# Side-chain swaps in a nanobody against a molybdopterin synthase subunit

The target was the molybdopterin synthase sulfur carrier subunit from Mesangiospermae.

Target sequence: MKAMKEQEDGFGSADRYGEDKVEQLVQIKTLFFARARDLTGTNDVLLEIPLGSTTKDCLDKIVGKFPRLEEILGCVVLALNEDYTTESTVVKDGDELAIIPPISGG

Starting nanobody, numbered sequentially along the chain: QVQLQESGGGLVQPGGSLRLSCAASGFTFSDYYMSWVRQAPGEGREWVSGITAKGYVINYADSVKGRFTIARDNVKNTLYLLMDSLKSDDTAVYYCAKLGPGGITDDLDDYDSWGQGTQVTVSS

Folding the sequences together gives this model.
């Protein structure tokens, strides 16, 4: 039987992610809407990530911190600075990344 | 009633490999984020790796990236840690831990169930 492993992302998300202090880091603000807000229990979080990181890298770090977000991972839309974006967009210091799930019940 | 039971620890030479297992019972294993946490003698607990309920997101501490692999089998209710390229600094008791509902993965107080631990000793 093949193992139930779905995917492996090898970046550190817990208490060790920021230990690459000699690398350049950028700070972004992640915004949670609707079910994402319910699953994280907060409206937003500040995230420090290496310069050159993508929206996918940010999403993976955020899900690694708030793992119930996995429940909606396949259906969220991302917006960067109020413009819809894909998972491949490079983020810059001071960016705001919104995690926007679909409205359930509709 | 939640039970987590680690196994697979032992004595190994530097550069060697071990595979840890954690058998889970008393809860719906496939609903919860699971982590491996280690504690070296005289030190606090250090989060090592975690995996989301369905396994889509996996995270590692920087100290083990590229050497350790976490996996879960939601049919057998078992969490695994494959440890390759072991170093003396990896010597510790390794615990399987279940994150409580609504918990944050990097807050060890949010893990509501812990196993008894299995000893890993890397000795030259």
């Amino acid at each position: 039987m093949k193992a139930m492993k779905e995917q492996e992302d090898g970046f550190g998300s817990a208490d060790r992610y920021g230990e690459d202090k000699v690398e350049q880091l950028v700070q972004i603000k992640t915004l949670f809407f609707a079910r994402a807000r319910d699953l994280t229990g907060t409206n937003d979080v500040l995230l420090e990530i290496p310069l050159g990181s993508t929206t996918k890298d940010c999403l993976d770090k955020i899900v690694g911190k708030f793992p119930r977000l996995e429940e909606i991972l396949g259906c969220v839309v991302l917006a960067l600075n109020e413009d819809y974006t894909t998972e491949s967009t490079v983020v810059k210091d001071g960016d705001e990344l919104a995690i926007i799930p679909p409205i359930s019940g509709g | 009633q939640v039970q987590l039971q680690e196994s697979g620890g032992g004595l190994v030479q530097p550069g060697g490999s071990l595979r840890l297992s954690c058998a889970a019972s008393g809860f719906t294993f496939s609903d919860y984020y699971m982590s491996w946490v280690r504690q070296a003698p005289g030190e606090g607990r250090e989060w090592v790796s975690g995996i989301t309920a369905k396994g889509y997101v996996i995270n590692y501490a920087d100290s083990v990236k590229g050497r350790f692999t976490i996996a879960r089998d939601n049919v057998k209710n078992t969490l695994y840690l494959l440890m390759d390229s072991l170093k003396s600094d990896d010597t510790a008791v390794y615990y399987c831990a279940k994150l409580g509902p609504g918990g944050i993965t990097d807050d060890l107080d949010d893990y509501d169930s812990w196993g008894q631990g299995t000893q890993v000793t890397v000795s030259s």

All structures and effects on binding came from a prediction model's assessment of the interface, not from measurement.

## Step 1: I to N at position 58

Swapping I to N at position 58 was predicted to be neutral. Neither CDR2 side chain kept a contact with the target, and although the pose moved, the starting design remained the parent for the next swap.

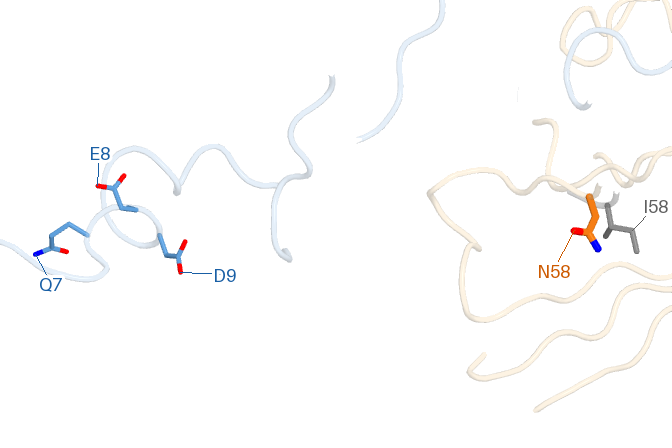
I to N at position 58 with target Q7, E8 and D9, showing the old side chain in gray, the new in orange and the target in blue. The close-ups each come from a single predicted structure, whose polar contacts are dashed; the text follows the consensus of the predictions, so the two can differ.

## Step 2: T to I at position 52, A to G at 53

The calculation disfavored T to I at position 52 combined with A to G at position 53. In the parent's CDR2, T52 lay against target P67 and E70, and both it and the A53 backbone hydrogen-bonded to E70. The variant could not be placed reliably, perhaps through loss of the hydroxyl or a looser loop.

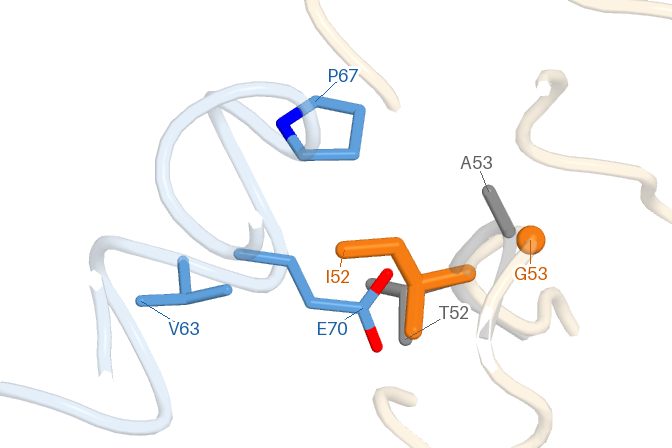
Binder swaps to I52 and G53, overlaid on the parent's pose, with target V63, P67 and E70.

## Step 3: Y to R at position 56, I to T at 104

Y to R at position 56, with I to T at position 104, gave a better predicted binder, which became the parent. In a shifted pose, R56 kept tyrosine's packing and backbone hydrogen bond with target E70, reached target L73, and formed salt bridges to target D60 and E87. In CDR3, I104 had touched target K65 and F66, whereas T104 touched only F66. Pairing arginine with the acidic residues plausibly helped, but neither swap was tested alone.

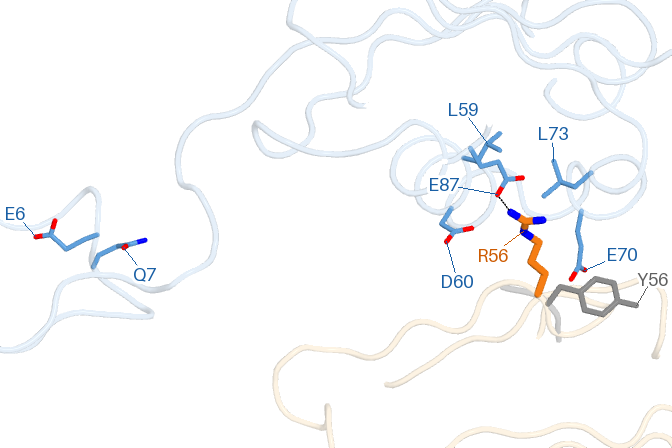
Y to R at position 56 with target D60, E70, L73 and E87.

## Step 4: G to Y at position 55, T to I at 105

Together, G to Y at position 55 and T to I at position 105 were strongly disfavored by the calculation. The G55 backbone had bonded to target E70, while T105 lay across target G64, K65 and P67 and hydrogen-bonded to the G64 and K65 backbones. No dependable pose emerged. Isoleucine lacks threonine's hydroxyl, though the bulky tyrosine may also have mattered.

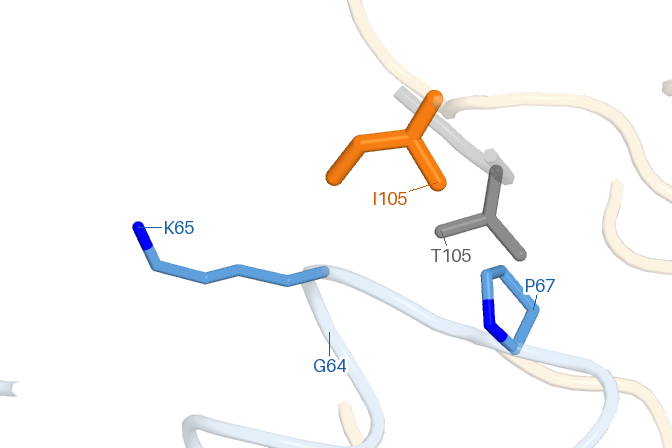
T to I at position 105 with target G64, K65 and P67.

## Step 5: D to N at position 110

D to N at position 110 was far superior by the score and was carried forward. Neither CDR3 residue made a lasting target contact. Elsewhere, binder V57 gained packing against target G64, binder T105 lost it, and binder R56 came near the like-charged target K56. These changes did not explain so large a gain; removing a negative charge may have suited the acidic target or altered the loop.

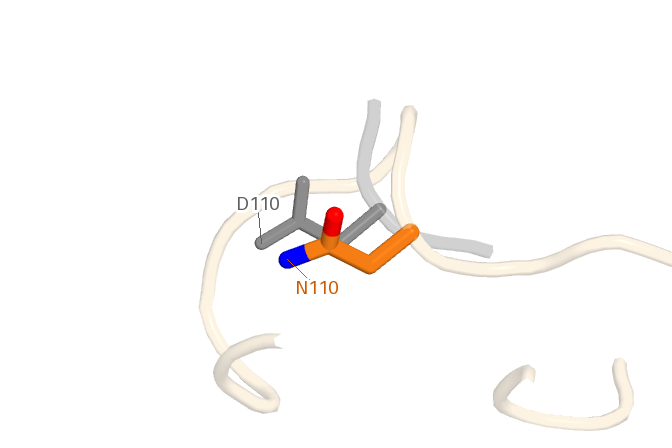
D to N at position 110, with no target residue near enough to draw.

## Step 6: V to H at position 57

V to H at position 57 made a much poorer predicted binder. In CDR2, V57 had nestled against D60, V63 and G64 on a target helix. With histidine the model found no convincing pose, suggesting that a larger, polar ring fitted this patch badly.

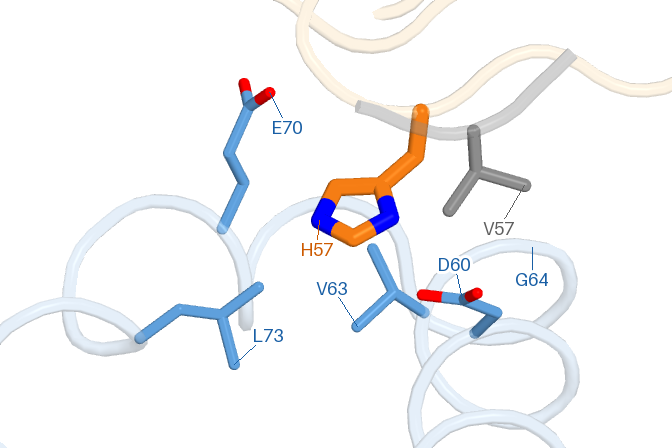
V to H at position 57 with target D60, V63 and G64.

## Step 7: V to I at position 57, T to S at 104

Pairing V to I at position 57 with T to S at position 104 was predicted to be highly deleterious. V57 had rested on the target helix and T104 on target K65 and F66, but the variant's placement was uncertain. Adding a carbon at one site or removing one at the other may have spoiled a close fit.

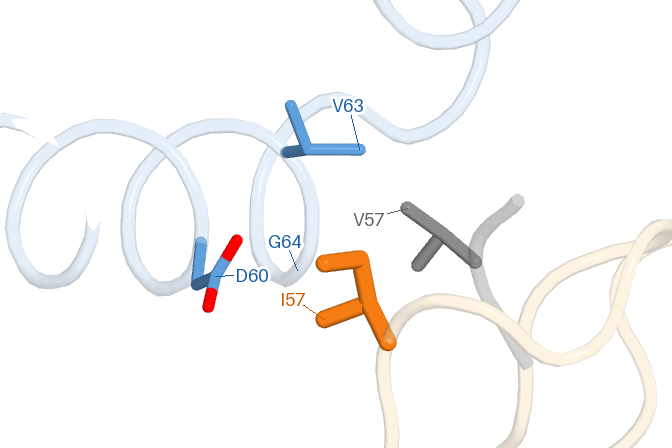
V to I at position 57 with target D60, V63 and G64.

## Step 8: K to P at position 54, L to I at 99

The calculation strongly disfavored K to P at position 54 with L to I at position 99. K54 had held target E70 through packing and a backbone hydrogen bond, and L99 in CDR3 had touched target P67. No reliable pose remained. Proline has no backbone NH to donate and isoleucine branches earlier than leucine, so either could have been responsible.

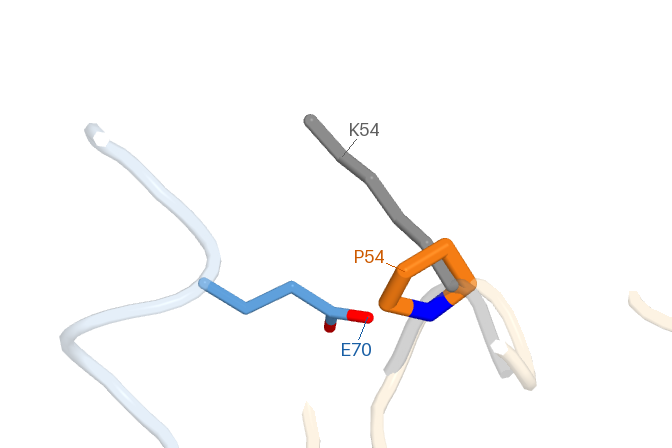
K to P at position 54, overlaid on the parent's pose, with target E70.

## Step 9: T to V at position 52

T to V at position 52 was far inferior by the score. T52 had touched target P67 and hydrogen-bonded to target E70; valine touched both but could not make the bond. Binder R56 also lost its packing against target E70, as did binder V57 against target G64. Since valine nearly matches threonine in shape, the hydroxyl was probably what mattered.

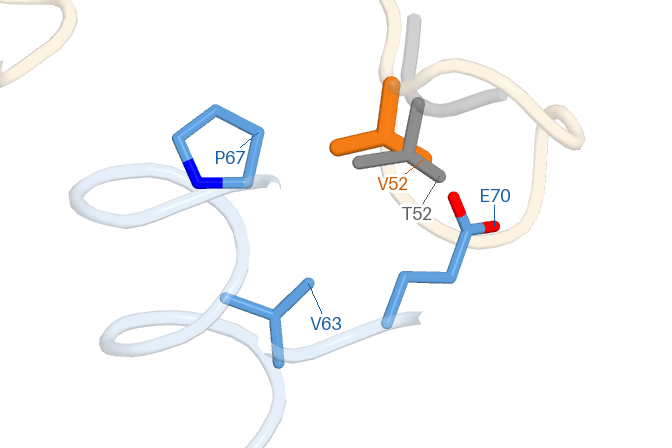
T to V at position 52 with target V63, P67 and E70.

## Step 10: G to K at position 55

G to K at position 55 was predicted to be beneficial, and this variant became the parent. Like glycine, the lysine only grazed target E70, so direct contacts did not account for the gain. Longer-range attraction to the target's acidic residues was one possibility.

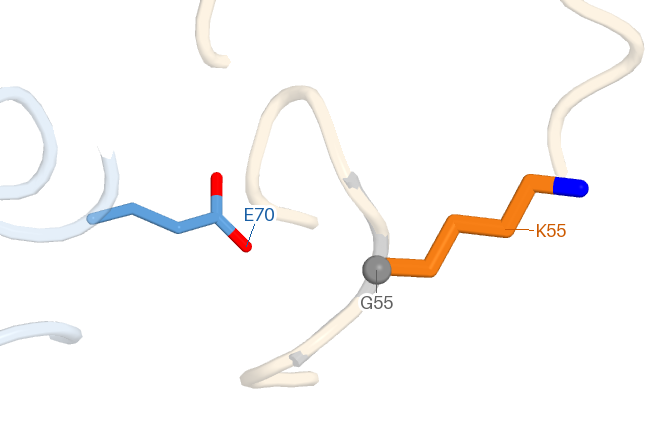
G to K at position 55 with target E70.

## Step 11: V to N at position 57

A much poorer predicted binder resulted from V to N at position 57. Valine had covered target D60, V63 and G64, whereas asparagine touched V63 and hydrogen-bonded to the D60 backbone. The pose moved, pressing binder T52 against target P67 and E70, and binder R56 lost its salt bridges to target D60 and E87. The new contacts apparently could not repay that loss.

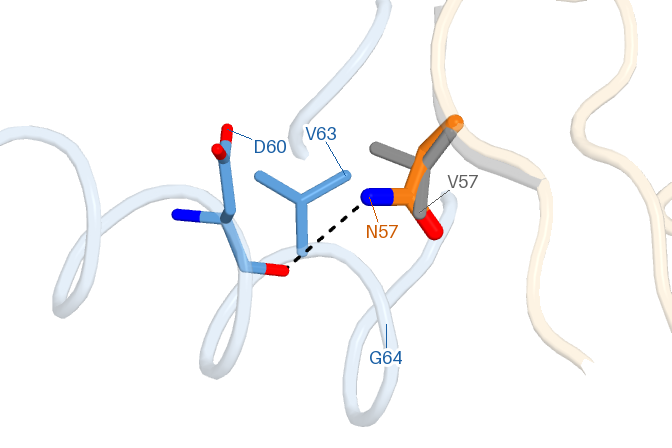
V to N at position 57, with the parent overlaid on the new pose, beside target D60, V63 and G64.

## Step 12: K to R at position 54

K to R at position 54 was about level by the score, so lysine stayed. Both residues lay against target E70 and bonded to it through the backbone, an arrangement that seemed to accept either long, basic side chain.

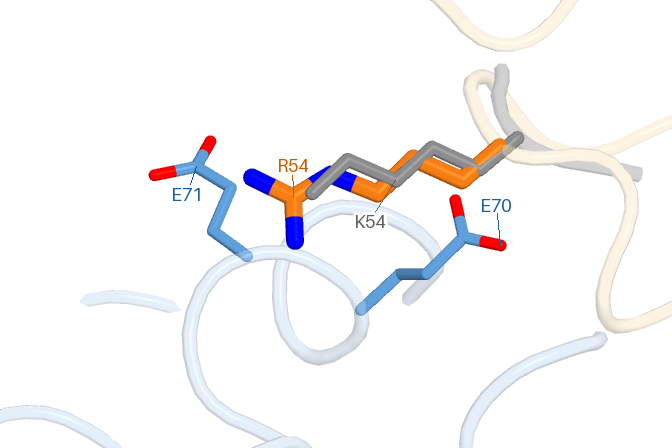
K to R at position 54 with target E70 and E71.

## Step 13: Y to R at position 33

Y to R at position 33 was heavily disfavored by the calculation. This CDR1 tyrosine had rested on target P67, and with arginine no trustworthy pose was found. Aromatic rings pack well against proline, and a flexible, charged side chain was probably a poor substitute.

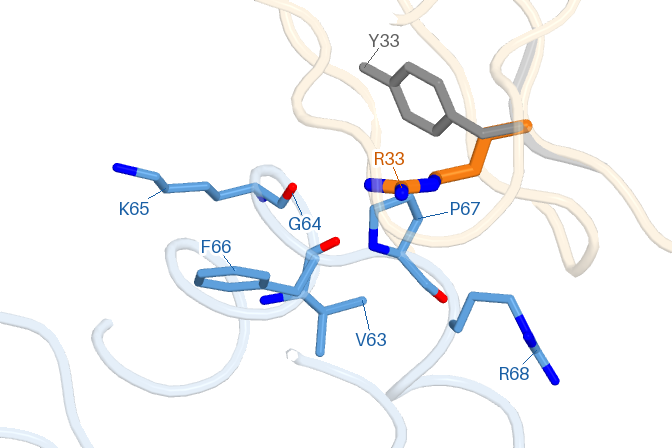
Y to R at position 33, overlaid on the parent's pose, with target V63 through R68.

## Step 14: T to F at position 52

Swapping T to F at position 52 was predicted to be severely deleterious. T52 had hydrogen-bonded to target E70, and the variant could not be placed with confidence. Phenylalanine removed the hydroxyl and may also have crowded the site.

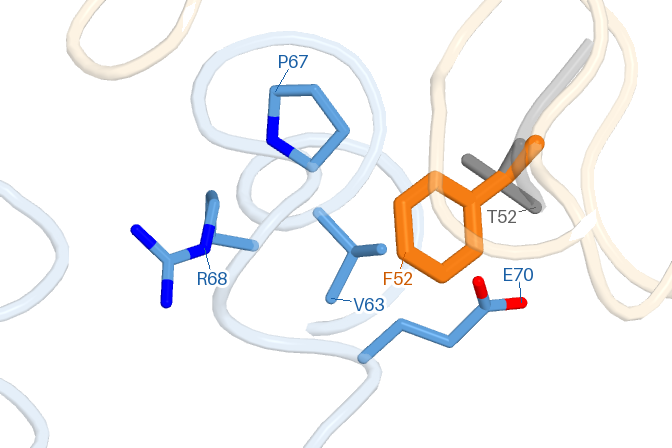
T to F at position 52, overlaid on the parent's pose, with target V63, P67, R68 and E70.

## Step 15: A to N at position 53, R to K at 56

A to N at position 53 plus R to K at position 56 was far inferior by the score. Both parent backbones had bonded to target E70, and R56 had bridged target D60 and E87. The variant had no settled pose. Lysine kept the charge but lacked arginine's reach and broad hydrogen-bonding head, although the asparagine could equally have disturbed the loop.

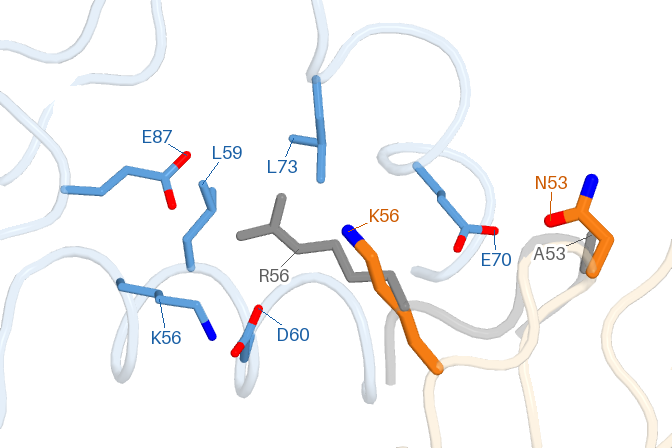
Binder swaps to N53 and K56, overlaid on the parent's pose, with target D60, E70, L73 and E87.

## Step 16: T to V at position 52

Repeated on the parent carrying K55, T to V at position 52 again gave a much poorer predicted binder. Simple packing replaced the hydrogen bond to target E70, and binder R56 again lost its packing there, strengthening the case for the hydroxyl.

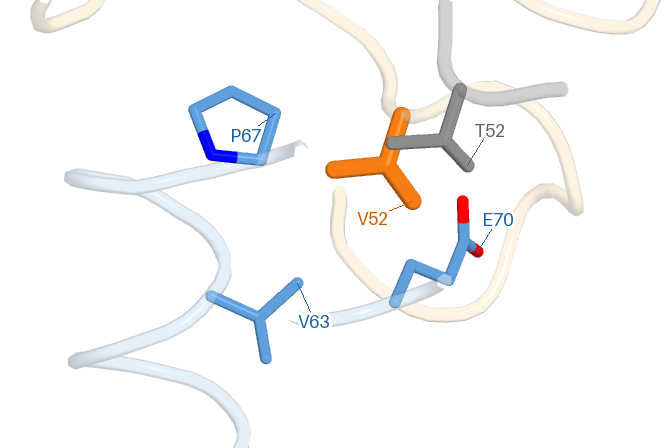
T to V at position 52 with target V63, P67 and E70.

## Step 17: T to D at position 104

The calculation disfavored T to D at position 104. Aspartate kept threonine's contacts with target K65 and F66 and even added a salt bridge to K65, so the contacts alone did not explain the result. The pose shifted, and that movement or the cost of desolvating a carboxylate may have outweighed the bridge.

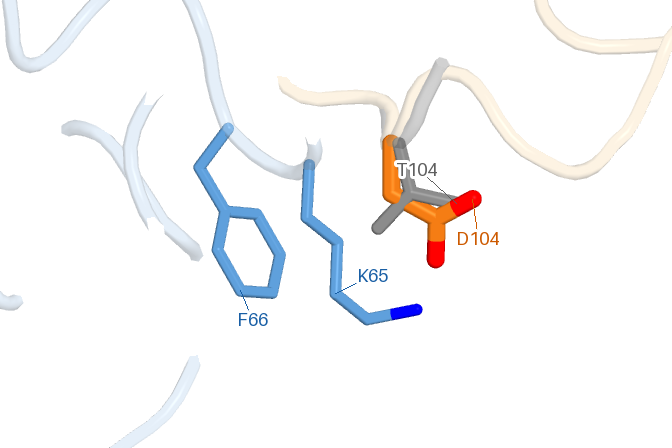
T to D at position 104, with the parent overlaid on the new pose, beside target K65 and F66.

## Step 18: A to R at position 53, V to K at 57

A to R at position 53 with V to K at position 57 was predicted to be strongly deleterious. A53 had bonded to target E70 through its backbone, and V57 had sat against the target helix. No credible pose was found, perhaps because long, basic side chains did not fit despite the acids nearby.

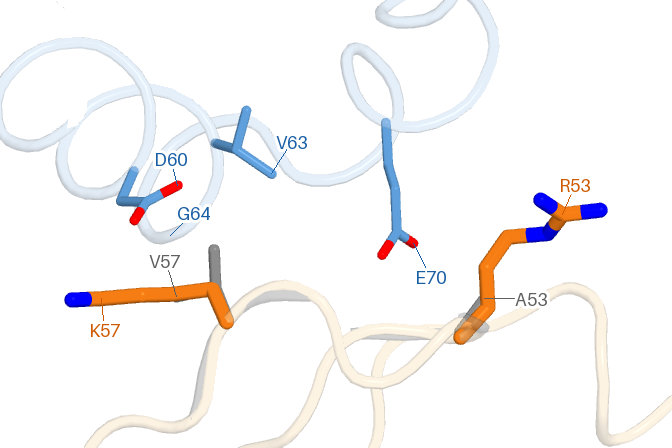
Binder swaps to R53 and K57, overlaid on the parent's pose, with target D60, V63, G64 and E70.

## Step 19: Y to F at position 33, V to I at 57

Combining Y to F at position 33 and V to I at position 57 was far inferior by the score. In a shifted pose, F33 still touched target P67, while I57 kept target D60 and V63 but lost G64. Isoleucine had also featured in step 7, making it the likelier cause, though loss of the tyrosine hydroxyl was never tested separately.

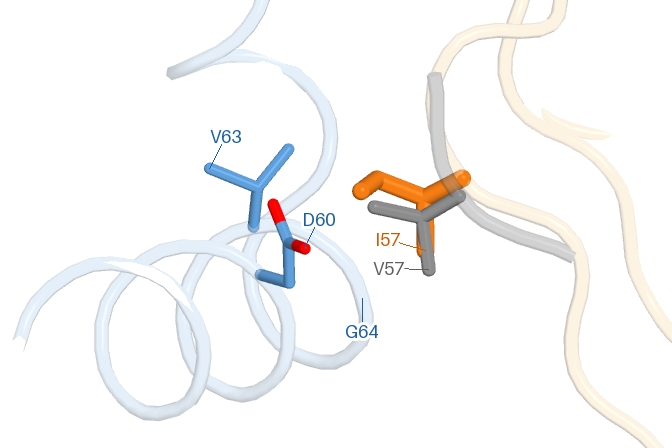
V to I at position 57 with target D60, V63 and G64.

## The best design and what the predictions favored

The best design came from step 10 and was a far better predicted binder than the start, with a confidently modelled interface. It carried G to K at position 55, Y to R at 56, I to T at 104 and D to N at 110.

Final sequence: QVQLQESGGGLVQPGGSLRLSCAASGFTFSDYYMSWVRQAPGEGREWVSGITAKKRVINYADSVKGRFTIARDNVKNTLYLLMDSLKSDDTAVYYCAKLGPGGTTDDLDNYDSWGQGTQVTVSS

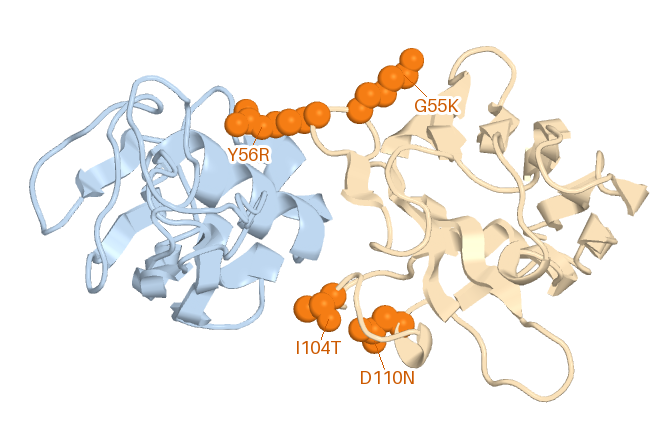
The final complex, with the target pale blue, the binder pale orange and side chains that differ from the start as orange spheres.

The predictions favored a CDR2 that held target E70 with a small hydroxyl side chain at position 52 and the backbones of 53, 54 and 56. They favored designs with arginine at 56, bridging target D60 and E87, and a compact valine at 57 against target D60, V63 and G64. Target P67 was covered by the binder's aromatic Y33, aliphatic L99 and T105, which also hydrogen-bonded to the target backbone. Beside it, an uncharged T104 met target K65 and F66.

At the margins, lysine at binder position 55 and a neutral residue at 110 were predicted to help, and lysine or arginine served at 54. The calculation argued against losing the hydroxyl at 52, putting larger or polar residues at 57, replacing the ring at 33 with arginine, or placing an acid at 104.